Mutating a minibinder against a Streptomyces primase/polymerase domain protein

The target is a DNA primase/polymerase bifunctional N-terminal domain-containing protein from Streptomyces.

Target sequence: MPKSAKRAAVGAPLALPTEWLHHAAHDPQLTLDLWAAGRTAPLVAGRQWDLVRIDFTLATAVITELKARDRHVGPYVMGGAEHLMWWLLPLGAGRRLAGTPEVTVYPTGAELFVPPPGKYQGERVWVFPEADDDAPASALTSPGDFREALVAAARQLNRPRGATAGL

Starting binder: GLSPEEREEDARRKARLRELLERLEELMFKPPTPEIREQGAAVLREIAATANDPEVAAKAQRMADEGEFGPVALSFLYVDVQALTR

Structure prediction before any mutation:
């Protein structure tokens, strides 16, 4: 498998998200090729990170709560057609979030089609928040921080947290 | 502010900002046709006129003036404005 797009992963902050995202794919070279062609490509939950989905309005409130608590906001994908956000969390976060209302935890092996970083394609776009002294932009959101922010955001939006996930 | 008049004005401003956020969300993911860009700029200007945070108002006004209507930039503004509605 050619390594022409691969960059050194050690040292200072990662230069481009494509240097680590494609390792979450079943076929990393195909992912790179699709992204180079400006097309979406599937990434697999549970290979490099856990994947969760929440609605846009709740997700923006979660971001507000994370910032208010001075916590890192890691990478996520916004979906315009669905008005959703898909969040990257460390492996194992799904068990911590299981049974949480308003959150869909993707099972290991599930695919999400994502655009190339930096482009709005397939009505989806990556967001890589700014790096800071304690965390690079590619650092993931802490599962504990995410859960705490989610509870606070849901209360702020006056959402029923005991509702069945019968969506 | 604790006066009844100030509380009522604050509540009206927050309600207006929530309405503007709903309109912004409807527009931010649509293809940026001239009509969508015009509607988006109008929403941004209303946010600038309504927000009582000078930095948020200036950001919204700048985005409207420069035609910065991309979903990432708009989502960052959305988060800032949503915080003002709390």
């Amino acid at each position: 498998m050619p390594k022409s797009a691969k960059r050194a992963a050690v040292g200072a902050p990662l230069a481009l998200p494509t240097e680590w995202l494609h390792h979450a794919a079943h076929d990393p070279q195909l992912t790179l090729d699709l992204w180079a062609a400006g097309r979406t490509a599937p990434l697999v939950a549970g290979r490099q990170w856990d994947l969760v989905r929440i609605d846009f309005t709740l997700a923006t409130a979660v971001i507000t709560e994370l910032k208010a608590r001075d916590r890192h906001v890691g990478p996520y994908v916004m979906g315009g057609a669905e008005h959703l956000m898909w969040w990257l969390l460390p492996l194992g976060a799904g068990r911590r979030l299981a049974g949480t209302p308003e959150v869909t935890v993707y099972p290991t092996g599930a695919e999400l089609f994502v655009p190339p970083p930096g482009k709005y394609q397939g009505e989806r776009v990556w967001v890589f928040p700014e790096a800071d002294d304690d965390a690079p932009a590619s650092a993931l959101t802490s599962p504990g921080d995410f859960r705490e922010a989610l509870v606070a955001a849901a209360r702020q939006l006056n959402r029923p947290r005991g509702a069945t996930a019968g969506l | 502010g604790l006066s009844p008049e100030e509380r009522e004005e604050d509540a009206r401003r927050k309600a207006r900002l929530r309405e503007l956020l709903e309109r912004l969300e409807e527009l931010m993911f649509k293809p940026p046709t001239p009509e969508i860009r015009e509607q988006g700029a109008a929403v941004l200007r209303e946010i600038a006129a309504t927000a009582n945070d000078p930095e948020v108002a200036a950001k919204a006004q700048r985005m409207a003036d420069e035609g910065e209507f991309g979903p990432v930039a708009l989502s960052f503004l959305y988060v800032d404005v949503q915080a003002l509605t709390r």

Every structure and effect described here is a prediction, and none rests on a binding measurement.

Design 1 makes Phe29Val, Pro71Val, Val72Met and Val79Asn in the starting binder, our first baseline. Phe29, in binder helix 1, lies against target Phe56, Met78, Gly80, His83 and Tyr120. In helix 4, Pro71 touches target Tyr120, Val72 meets target Val125 and Val127, and Val79 rests on target Thr60, Ile63 and Thr64. For these mutations, the model expects binding to fall sharply. The binder takes a different pose, with Val29 off target Phe56 and His83 and Met72 only grazing the surface. Asn79 hydrogen-bonds to target Thr64, but that probably cannot repay the lost nonpolar packing.

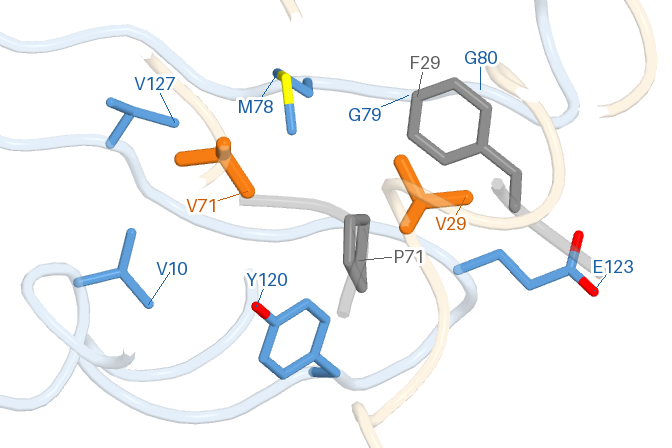
Phe29Val and Pro71Val near target Met78, Tyr120 and Val127, with old side chains in gray, new ones in orange and target residues in blue. Throughout, dashed lines are the polar contacts of just the one model drawn; a bond that most other predictions lack is treated as absent in the text.

Design 2 combines Arg18Glu, Lys30Ala, Glu55Lys and Tyr78Phe. Of the old residues, only Tyr78 in helix 4 has steady contacts, with target Phe56 and Thr60. In the prediction, this variant looks like a better binder than the baseline. Glu18 in helix 1 forms a salt bridge with target Arg161, Phe78 keeps the same partners without the hydroxyl, and Ala30 and Lys55 stay off the target. The charge pair and the more hydrophobic ring are both plausible causes, though neither is isolated. All four mutations carry forward.

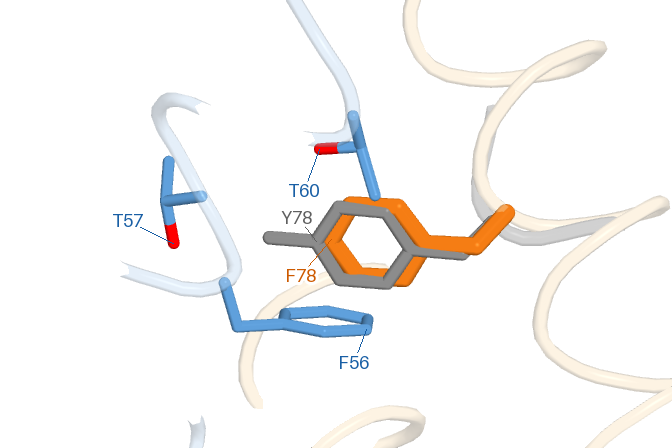
Tyr78Phe beside target Phe56, Thr57 and Thr60.

Design 3 tries Glu25Asp, Phe76Tyr, Phe78Asp and Val79Ile. Glu25 in helix 1 touches target Phe56 and hydrogen-bonds to target His83. Phe76 meets target Val127 and Pro129, while Phe78 and Val79 together cover target Phe56, Thr60 and Ile63. The variant's predicted affinity seems far lower than the baseline's. No reliable pose emerges, so there are no new contacts to read. My main suspect is Asp78, which puts a charge where a ring met a largely nonpolar surface.

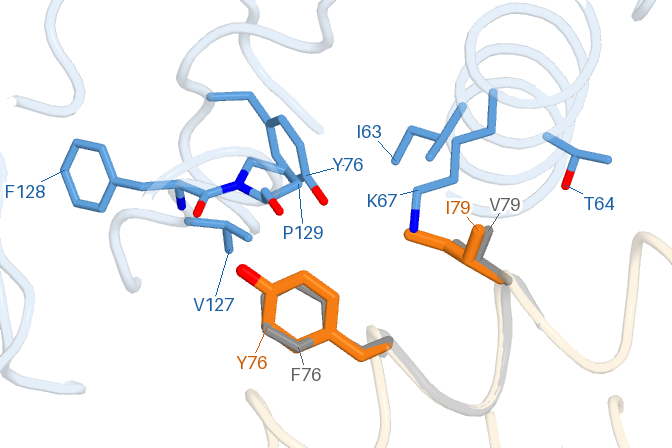
Phe76Tyr and Val79Ile, overlaid on the baseline pose, near target Ile63, Thr64, Val127 and Pro129.

Design 4 makes Glu18Asp, Phe29Val, Phe78Val and Arg86Tyr. Glu18 pairs with target Arg161, both phenylalanines touch target Phe56, and the C-terminal Arg86 lies against target Thr64 and Gln156 while salt-bridging to target Glu65. Here the model expects a steep drop in binding, and it cannot place the binder with any certainty. Shrinking both rings probably strips away packing, and tyrosine cannot supply the arginine's charge.

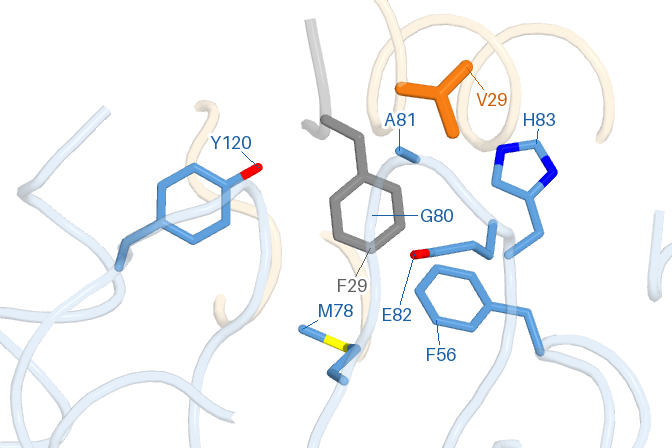
Phe29Val among target Phe56, Met78, Gly80 and His83.

Design 5 pairs Glu18Lys with Phe29Glu, changing the partner of target Arg161 and the ring that covers target Phe56, Met78, Gly80 and His83. As modelled, it looks like a much worse binder than the baseline, with no dependable pose. Either mutation could be responsible, since Lys18 would face a like charge and Glu29 would bring a carboxylate onto a hydrophobic patch.

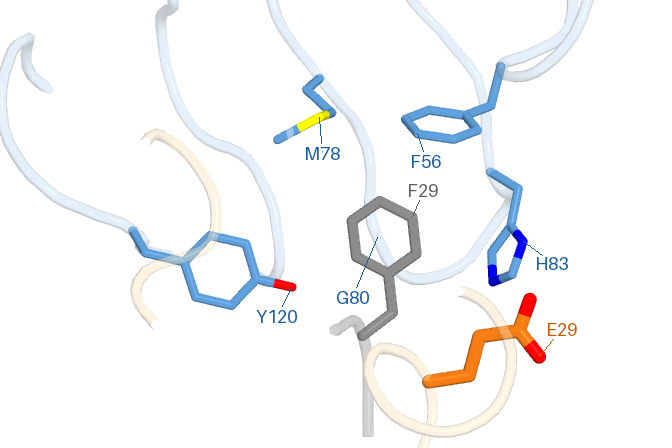
Phe29Glu, overlaid on the baseline pose, with target Phe56, Met78 and His83.

Design 6 is Arg86Glu alone, replacing the residue that touches target Thr64 and Gln156 and pairs with target Glu65. Its computed affinity appears far lower than the baseline's, and the pose becomes uncertain. This time the loss belongs to a single mutation. The likely reason is that attraction to target Glu65 turns into repulsion.

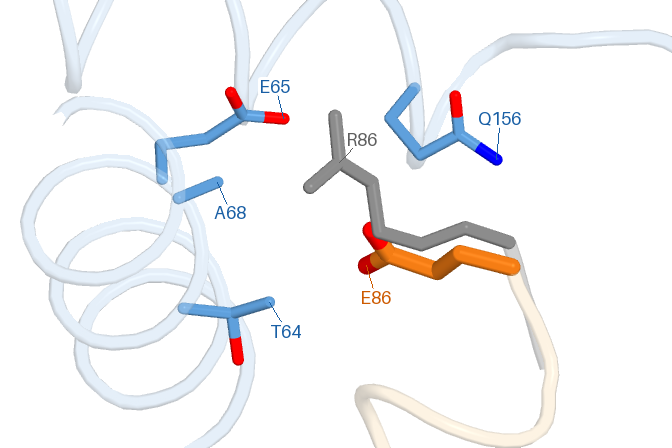
Arg86Glu near target Thr64, Glu65 and Gln156.

Design 7 is Ser75Leu, in helix 4, where the serine touches only target Met78. For this mutation, the model expects binding to rise. Leu75 reaches target Phe56, Tyr76, Met78, Met85 and Val127, apparently filling a hydrophobic pocket that serine leaves mostly empty. Other binder residues adjust: Met28 gains target Met78, Val79 trades target Thr60 for Lys67, and Gln82 gains a hydrogen bond to target Thr64 while losing its packing against target Ala61. Leu75 joins the baseline.

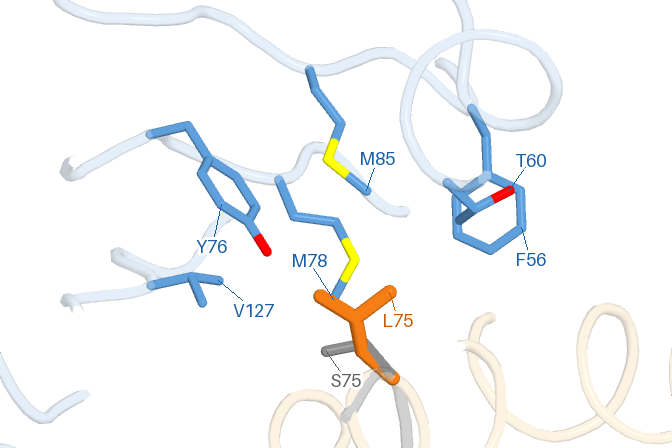
Ser75Leu among target Phe56, Tyr76, Met78, Met85 and Val127.

Design 8 combines Arg37Ala, Leu75Phe, Phe76Trp and Ala83Gly. Arg37 in helix 2 has no lasting contact, Leu75 occupies the pocket, Phe76 touches target Val127, and Ala83 brushes target Thr64. The variant looks like a far weaker binder than the baseline in the prediction. Yet Phe75 adds target Thr60 and Ile63, and Trp76 adds target Pro129, so the contacts do not explain the loss. The larger rings may crowd the site, or glycine may destabilize helix 4.

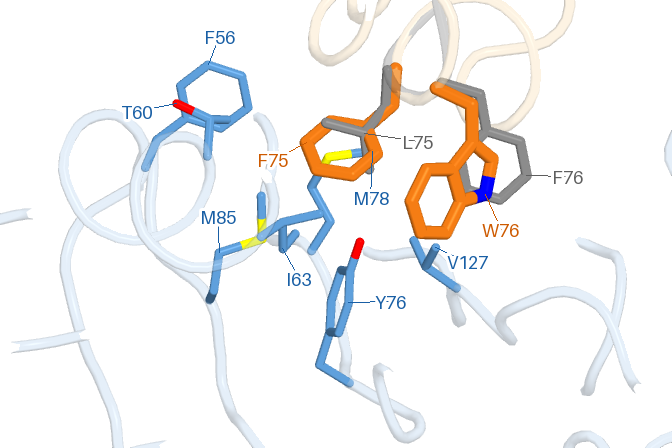
Leu75Phe and Phe76Trp with target Phe56, Ile63, Met78 and Val127.

Design 9 is Glu5Ser, early in helix 1, at a position without steady target contact. Its predicted affinity seems about the same as the baseline's. Ser5 also stays off the target, and a new backbone hydrogen bond between binder Thr85 and target Arg159 brings no evident benefit. The mutation is not kept.

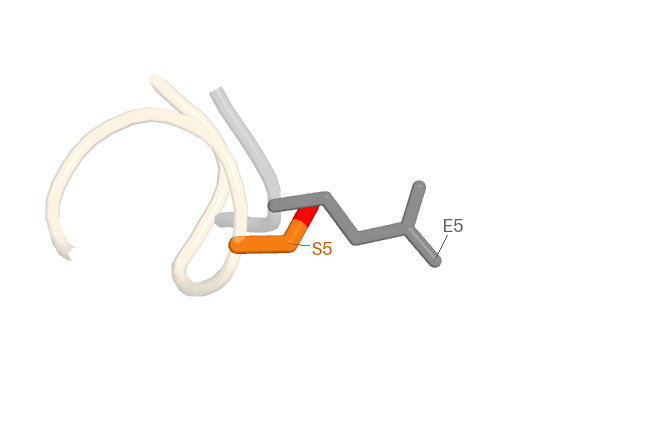
Glu5Ser, with no target residue near enough to draw.

Design 10 makes Glu18Leu, Phe29Gln, Gly67Trp and Arg86His. Glu18 and Arg86 pair with target Arg161 and Glu65 respectively, Phe29 covers the patch around target Phe56, and Gly67 sits in a loop off the interface. The model expects binding to fall a long way, and finds no convincing pose. Giving up both charge pairs while making position 29 polar could account for that, though replacing a loop glycine may also strain the fold.

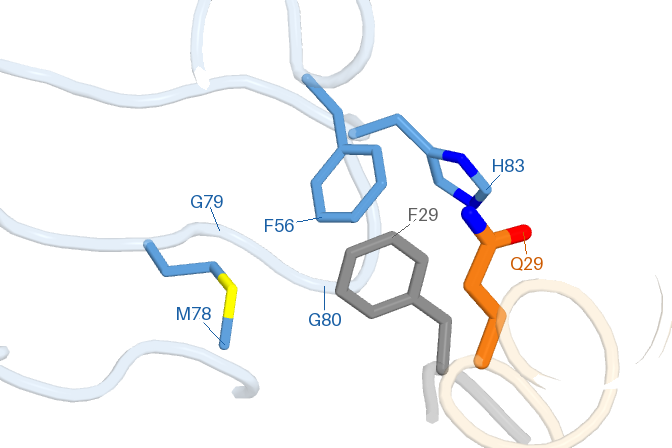
Phe29Gln, overlaid on the baseline pose, near target Phe56, Met78 and His83.

Design 11 tries Phe29Tyr, Glu68Ala, Gln82Lys and Arg86Met. Phe29 and Arg86 have the partners just described, and loop residue Glu68 has none. Gln82 in helix 4 hydrogen-bonds to target Thr60, Thr64 and the backbone of Ala61. This looks like a much poorer binder than the baseline, by the model's estimate, and its placement is unreliable. Losing the charge at 86 may contribute, so the result says little about tyrosine at 29 by itself.

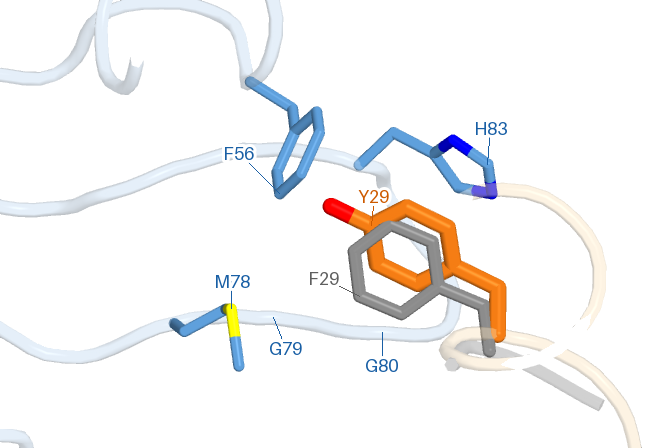
Phe29Tyr, overlaid on the baseline pose, beside target Phe56, Gly80 and His83.

Design 12 is Ala73Pro, at a helix 4 position that makes no steady target contact. Seemingly, its modelled affinity is about level with the baseline's. Pro73 makes no steady contact either. Proline often disrupts helices, but is probably tolerated here because it falls near the start of one. The baseline keeps alanine.

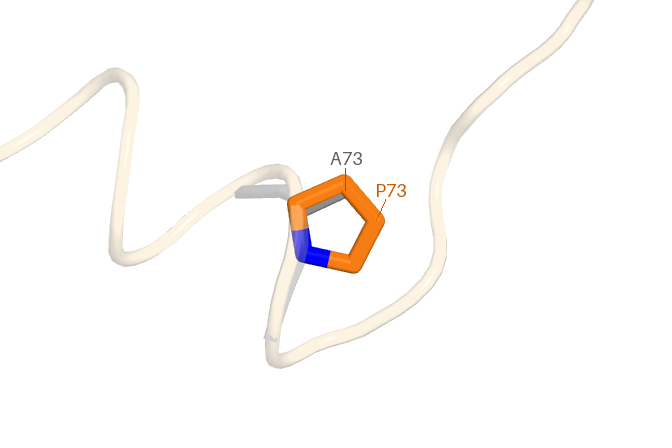
Ala73Pro, with no target residue close enough to show.

Design 13 combines Glu66Gln, Val72Asn, Val79Met and Arg86Leu. Glu66 in helix 3 is off the interface, Val72 touches target Val125 and Val127, Val79 meets target Ile63, Thr64 and Lys67, and Arg86 pairs with target Glu65. For this set, the model expects binding to fall heavily. It offers no trustworthy pose, but a polar asparagine facing valines and the missing salt bridge are reasonable suspects.

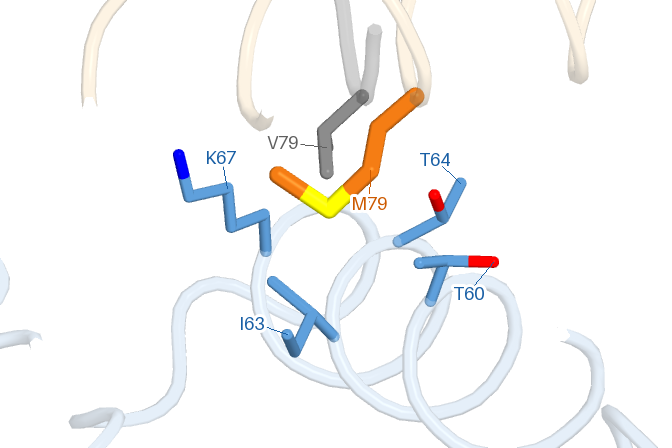
Val79Met near target Thr60, Ile63, Thr64 and Lys67.

Design 14 pairs Met28Leu with Glu68Gln. Met28 in helix 1 rests on target Phe56 and Met78, while Glu68 has no steady partner. In the prediction, the variant looks like neither a better nor a worse binder than the baseline. Leu28 keeps the same contacts, suggesting that either nonpolar side chain serves. Binder Glu25 loses its hold on target His83 at no apparent net cost. Neither mutation is kept.

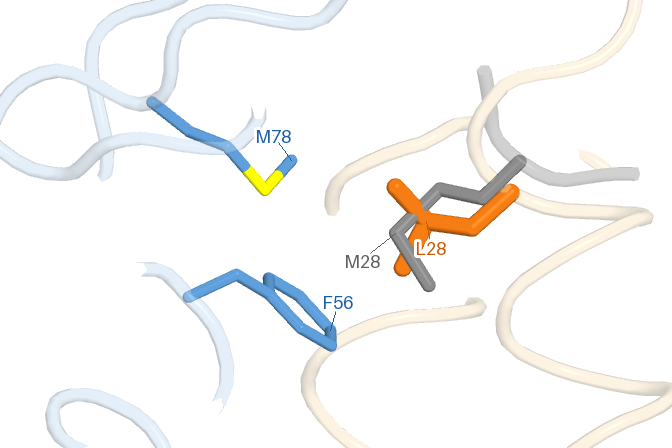
Met28Leu against target Phe56 and Met78.

Design 15 makes Gly40Lys and Gln82Leu. Gly40 in helix 2 has no steady contact, and Gln82 hydrogen-bonds to target Thr60, Ala61 and Thr64. The variant's predicted affinity appears higher than the baseline's. Leu82 gives up those bonds and simply rests on target Thr60, Val79 regains that same threonine, and Arg86 leaves target Thr64. Lys40 stays off the target. Leucine may be cheaper to bury than glutamine, or replacing glycine may steady helix 2; the contacts cannot settle which. Both mutations enter the baseline.

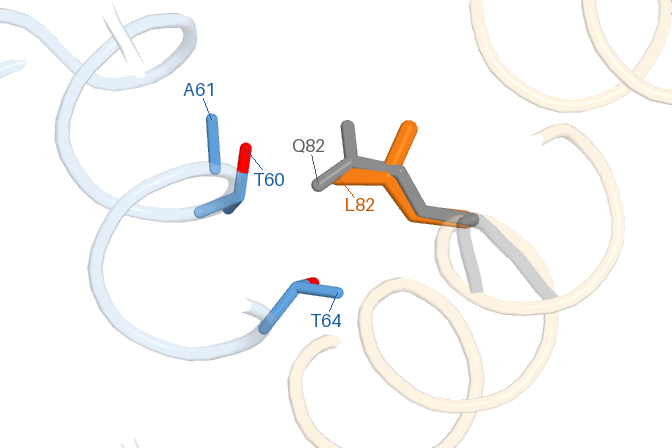
Gln82Leu beside target Thr60, Ala61 and Thr64.

Design 16 tries Glu18Arg, Phe29Trp, Phe76Leu and Phe78Ile. Glu18 pairs with target Arg161, Phe29 and Phe78 both touch target Phe56, and Phe76 meets target Val127 and Glu130. For these mutations, the model expects binding to fall. Trp29 and Ile78 keep their predecessors' partners and Leu82 gains target Ala61, but Arg18 and Leu76 make no steady contact, and Glu25 leaves target His83. Those losses probably explain the decline.

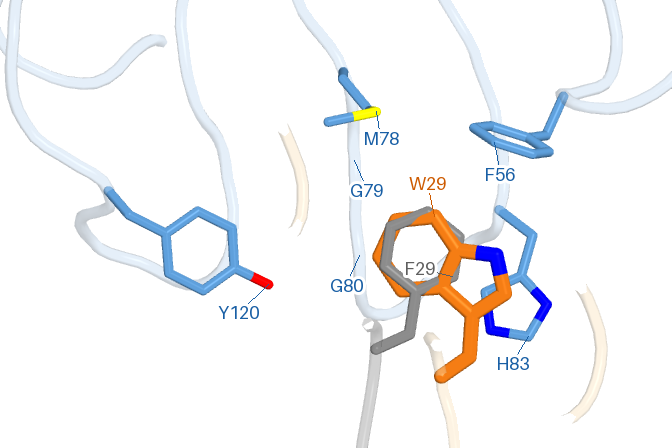
Phe29Trp among target Phe56, Met78, His83 and Tyr120.

The best overall is design 15, which has a confidently modelled interface and is predicted to bind far better than the start. It carries Arg18Glu, Lys30Ala, Gly40Lys, Glu55Lys, Ser75Leu, Tyr78Phe and Gln82Leu.

Final binder: GLSPEEREEDARRKARLEELLERLEELMFAPPTPEIREQKAAVLREIAATANDPKVAAKAQRMADEGEFGPVALLFLFVDVLALTR

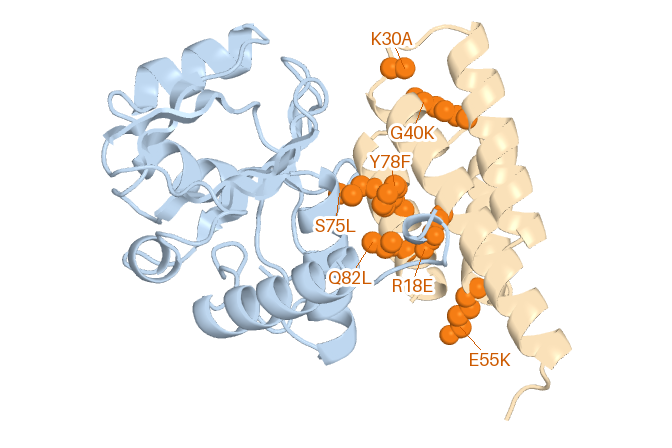
The final complex, with the target in pale blue, the binder in pale orange and side chains that differ from the start as orange spheres.

For this target, the predictions favor a mostly hydrophobic face built from binder helices 1 and 4. The clearest gain is leucine at 75, in the pocket formed by target Phe56, Tyr76, Met78, Met85 and Val127. Around it they favor phenylalanine at 29, 76 and 78, proline at 71, valine at 72 and 79, methionine or leucine at 28, and leucine at 82, although those preferences all come from combined mutations.

At the edges, they favor glutamate at 18, facing target Arg161, and arginine at 86. Every design replacing Arg86 fares far worse, yet in the final model it touches only target Gln156, so its salt bridge to target Glu65 is not a certain explanation. The predictions argue against reversing either charge, putting small or polar residues in place of the interface rings, and assuming that a bulkier side chain is better because it touches more of the target.